Substitutions in a minibinder against a legume Bet v I/Major latex protein domain-containing protein

The target was a Bet v I/Major latex protein domain-containing protein from Fabaceae, and the sequence used may represent one domain of it. The site consisted mainly of β-strands, bordered by loops and a short stretch of helix.

Target sequence: MGIGEMCVLEEKVELKSSGEKFYNFLKSQNQKIPSNVHSEKLHAVEIHQGDWNTPGSVKLWKYNIEGKEEIFKEKVIIDEVKKQISYVAVGGNALELYKSYKAIVKVEKGMLKLRIEYEKLNEQIPPPKKYQQFIINIVRDIDANLLKG

Starting binder sequence: SLPLSVLFGYLRQALPQLKRVIEFLYKRYKRRKKAAKSEKDKKKALKDFLKSVKKYRETFIDDAFVQYYRLNAKYEKGEGGKEVKAALAAARQ

The 93-residue binder met this site with its first and second helices. Each round altered the incumbent, the best design up to that point, and was judged against it. All structures and outcomes were predicted by computation, and none was checked by experiment.

Round 1. Arg70→Lys gave a predicted loss. In the starting design, this second-helix arginine lay against target Glu80, whereas the lysine variant could not be placed reliably on the target. Keeping the positive charge was apparently not enough to preserve the fit.

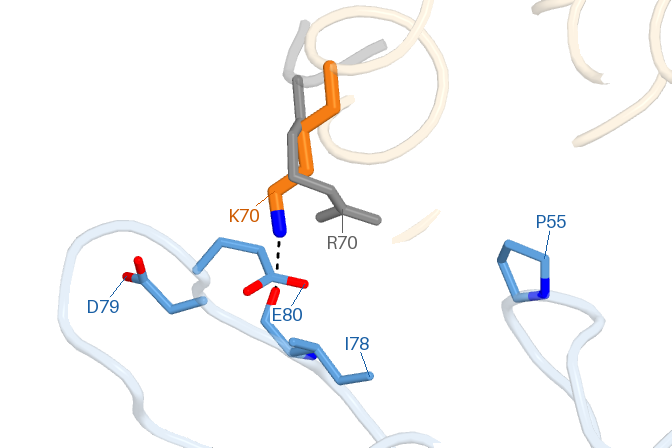
Arg70→Lys near target Pro55, Ile78, Asp79 and Glu80, with the old side chain gray, the new one orange and target residues blue. Dashes in these pictures mark polar contacts in a single prediction; the text counts only contacts that most of the models share.

Round 2. With Arg28→Lys, computed binding went down. From the first helix, the arginine had hydrogen-bonded to the backbone of target Leu95, Tyr98 and Lys99 and rested on Leu121. No dependable complex emerged with lysine, whose amine probably could not span the backbone carbonyls as a broad guanidinium group can.

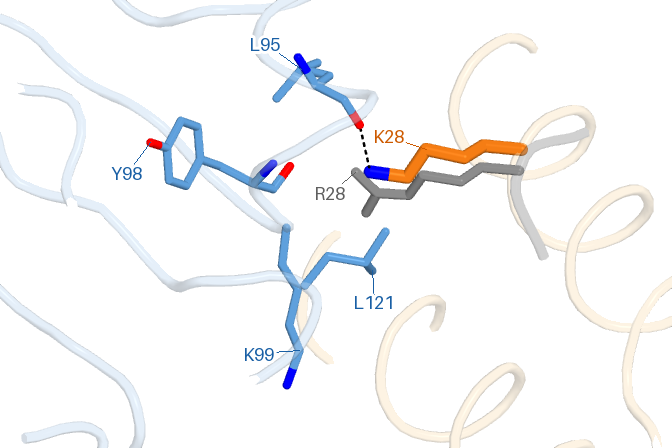
Arg28→Lys beside target Leu95, Tyr98, Lys99 and Leu121.

Round 3. Tyr56→Val was predicted to be harmful. This second-helix tyrosine had covered target Ala89 and Val90 and hydrogen-bonded to the Ala89 backbone. Valine has neither the reach nor the hydroxyl, which may explain why the variant's position on the target was uncertain.

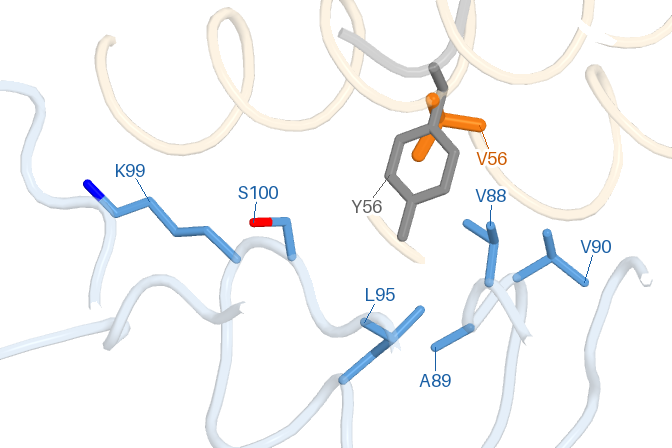
Tyr56→Val with target Val88, Ala89, Val90 and nearby residues.

Round 4. Arg28→Leu brought a predicted loss and left the binding geometry unresolved. Leucine could in principle offer nonpolar contact to target Leu121, but its side chain cannot replace the arginine's hydrogen bonds to the target backbone.

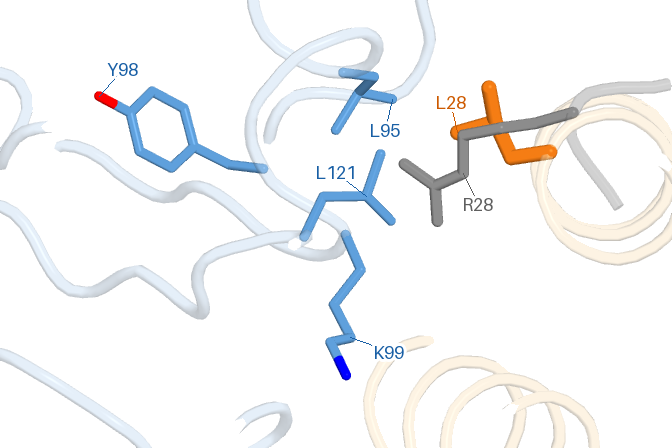
Arg28→Leu beside target Leu95, Tyr98, Lys99 and Leu121.

Round 5. Lys44→Thr + Asp63→Glu, both in the second helix, sent computed binding down. Binder Lys44 had been close to the like-charged target Lys99, while binder Asp63 had formed a salt bridge with target Lys75 and touched Ile77. The variant gave no trustworthy complex, and this round alone could not separate the two effects.

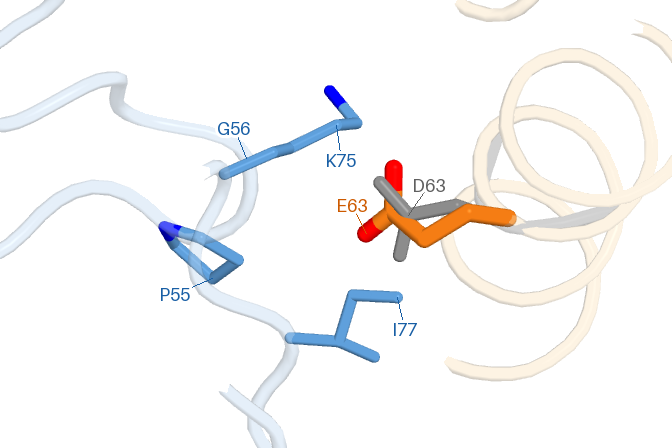
Asp63→Glu near target Pro55, Gly56, Lys75 and Ile77.

Round 6. Lys44→Thr alone was also predicted to be harmful, with no settled placement of the binder. Removing a positive charge near target Lys99 might have been expected to help, so the contacts did not explain the result. This substitution could have accounted for the preceding loss, leaving the effect of Asp63→Glu unknown.

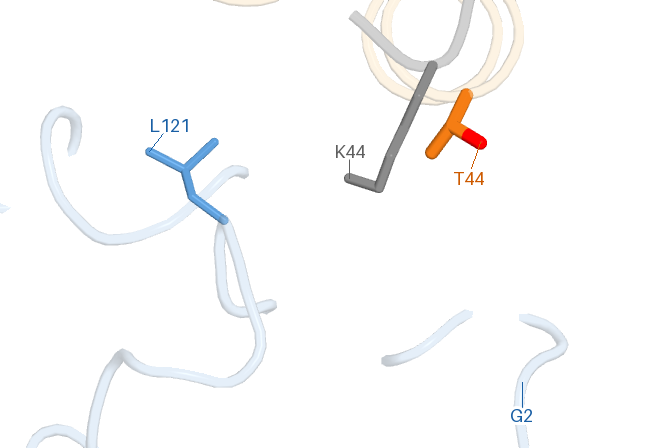
Lys44→Thr with target Gly2 and Leu121.

Round 7. For Arg31→Lys + Asp63→Leu, the outcome was a predicted loss. Binder Arg31, in the first helix, had formed a salt bridge with target Glu96, as binder Asp63 had with target Lys75. Leucine cannot pair with a charge, but the variant's arrangement was uncertain and neither substitution was tested alone. The starting design remained the incumbent.

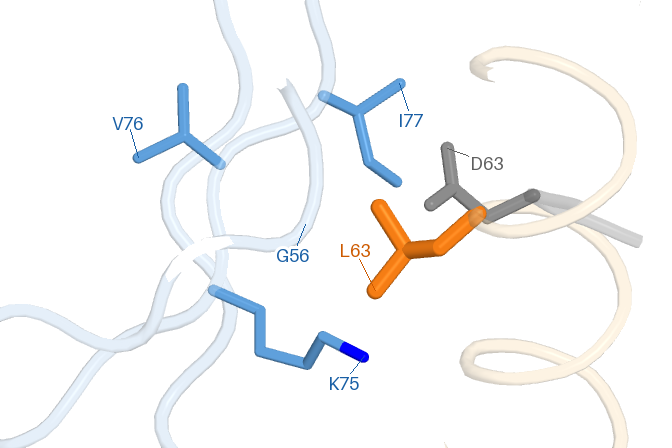
Asp63→Leu near target Gly56, Lys75, Val76 and Ile77.

Round 8. Arg70→Gln produced a large predicted gain. Where arginine had only leaned on target Glu80, glutamine hydrogen-bonded to the backbone of Ile78 and Glu80. Together with the lysine result, this suggested that a shorter, neutral amide suited this spot better than a positive charge, despite the acidic target residues nearby. The variant became the incumbent.

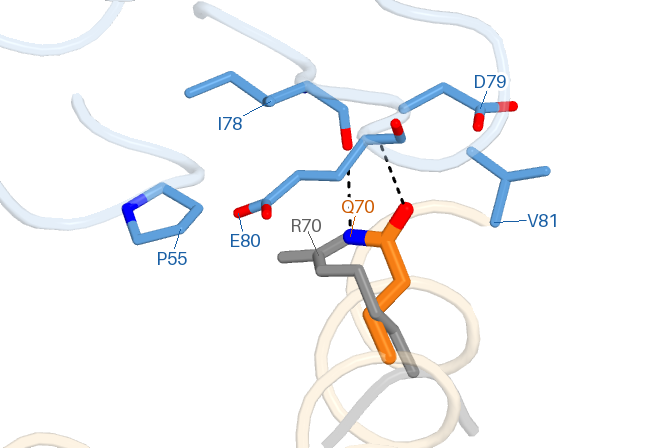
Arg70→Gln with target Pro55, Ile78, Asp79, Glu80 and Val81.

Round 9. After Arg20→Glu, computed binding went up. The first-helix arginine had only grazed target Gln49 and Lys73. Glutamate formed a salt bridge with Lys73, hydrogen-bonded to His48 and Gln49, and lay against His48, so the charge reversal plausibly turned repulsion into attraction. A backbone hydrogen bond to target Gln49 also passed from binder Gln13 to Gln17. Glu20 was carried forward.

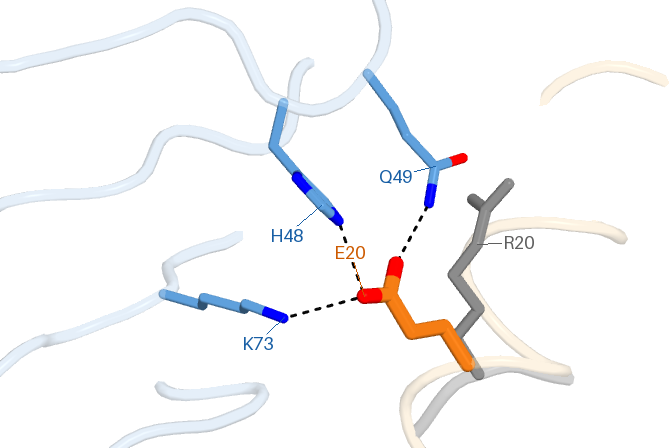
Arg20→Glu beside target His48, Gln49 and Lys73.

Round 10. Phe24→Arg caused a large predicted loss. The ring, on the first helix, had rested against target Leu95, and no reliable complex was obtained with arginine. The likely cost was exchanging hydrophobic contact for a charge beside a nonpolar patch.

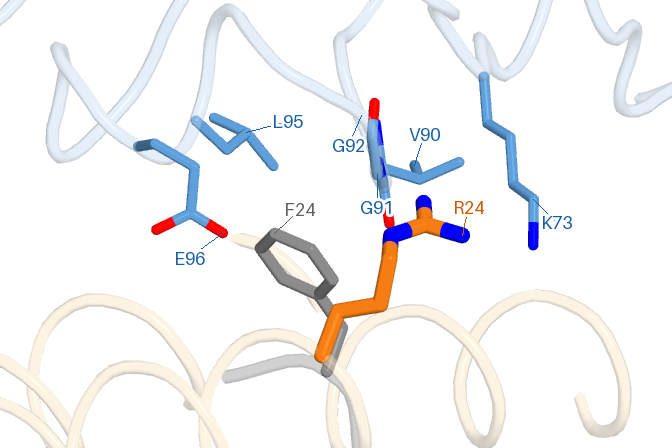
Phe24→Arg, laid onto the earlier design's pose, with target Lys73, Val90, Gly91, Gly92, Leu95 and Glu96.

Round 11. Lys51→Asp + Thr59→Ile, both in the second helix, were together predicted to be helpful. Lys51 had made no consistent contact, whereas aspartate formed a salt bridge with target Lys99. Thr59 had brushed target Ile77, and isoleucine brushed Val88 as well. Elsewhere, binder Lys44 was no longer close to target Lys99, and binder Lys55 lost its hydrogen bond to target Ser100. Neither substitution could be credited separately, and both were retained.

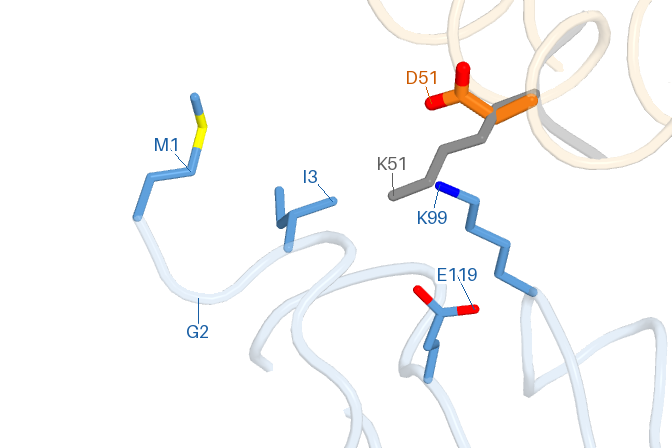
Lys51→Asp with target Met1, Gly2, Ile3, Lys99 and Glu119.

Round 12. With Ile59→Lys, computed binding went down sharply. Lysine actually made firmer contact with target Val88 than isoleucine had, but binder Lys55 now sat near the like-charged target Lys99. That repulsion, and the cost of holding a charge beside nonpolar strand residues, may have outweighed the added contact. Ile59 stayed.

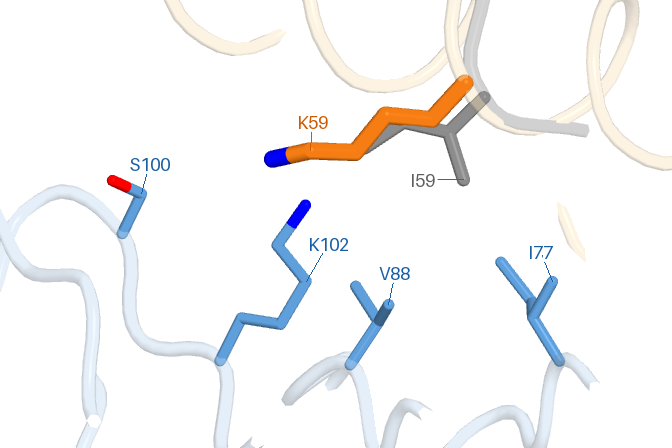
Ile59→Lys near target Ile77, Val88, Ser100 and Lys102.

Round 13. Val66→Leu yielded a predicted gain and entered the incumbent. This second-helix valine had made marginal contact with target Ile78, and leucine extended that light contact to Ile77 and Asp79. Binder Ile59 also settled against target Val88, so the benefit may have come partly from better seating of the helix.

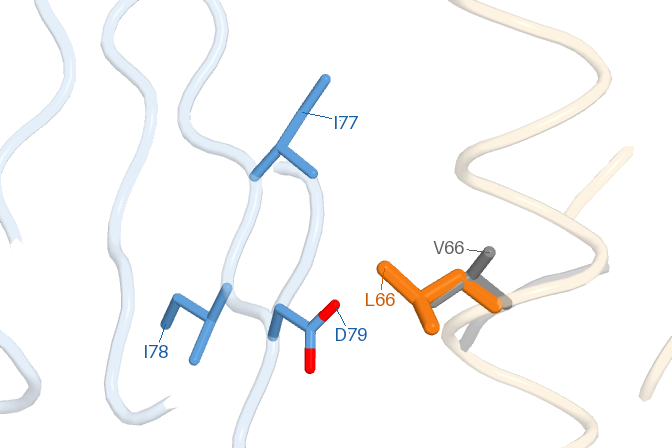
Val66→Leu beside target Ile77, Ile78 and Asp79.

Round 14. Arg28→Val was predicted to be harmful. Valine only skimmed target Leu95 and Leu121, losing the arginine's hydrogen bonds to the backbone. Hydrogen bonds from binder Gln13 to target Pro55 and from the binder Gln17 backbone to target Gln49 also disappeared. New contacts from binder Phe24, Ser52 and Tyr56 to target Gly92, Lys99 and Val88, respectively, evidently did not compensate, and Arg28 was kept.

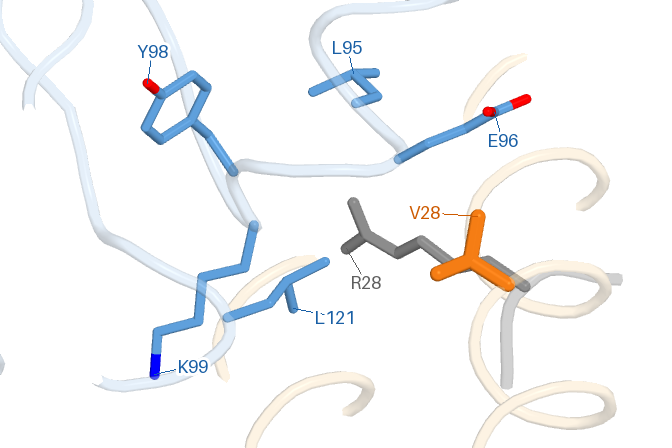
Arg28→Val with target Leu95, Glu96, Tyr98, Lys99 and Leu121.

Round 15. Lys74→His was predicted to be harmless, leaving computed binding about the same. The second-helix lysine had scarcely reached target Glu80, while histidine hydrogen-bonded to it. A bond at the rim of the interface may add little because water competes for the same groups. The incumbent was unchanged.

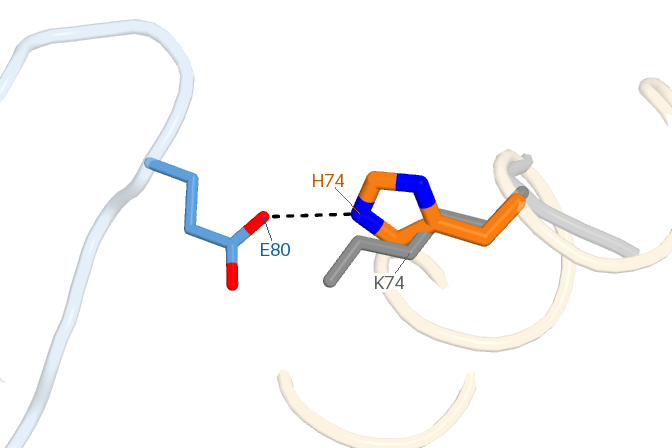
Lys74→His beside target Glu80.

The best design overall was that of round 13, carrying Arg20→Glu + Lys51→Asp + Thr59→Ile + Val66→Leu + Arg70→Gln. It showed a large predicted gain over the start, and its interface was modelled with confidence.

Final binder sequence: SLPLSVLFGYLRQALPQLKEVIEFLYKRYKRRKKAAKSEKDKKKALKDFLDSVKKYREIFIDDAFLQYYQLNAKYEKGEGGKEVKAALAAARQ

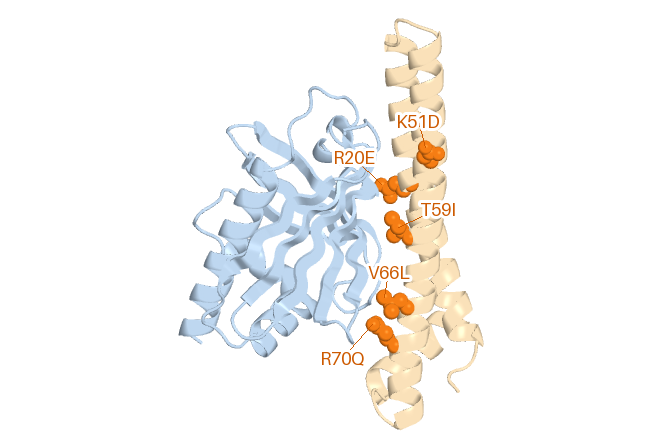
The whole final complex, with the target pale blue, the binder pale orange and side chains that differ from the start as orange spheres.

Overall, the predictions favored a binder that covered the target's nonpolar patches and hydrogen-bonded to its exposed backbone. Aromatic side chains at binder positions 24, 56 and 60 lay over target Leu95, Ala89 and Val90, supported by aliphatic ones at 59 and 66. Binder Arg28, Tyr56 and Gln70 supplied bonds to the backbone, as did Gln17, which, like Phe60, was never varied. The favored charge pattern placed acidic residues at binder positions 20, 48, 51 and 63 opposite target Lys73, Lys99 and Lys75, and basic ones at 31 and 55 opposite target Glu96 and Glu119, although only position 20 was tested in isolation.

The predictions disfavored positive charge at binder positions 20, 24, 59 and 70, replacement of Arg28 by lysine, leucine or valine, and valine in place of Tyr56. Threonine at position 44 was also disfavored, for reasons the contacts did not reveal.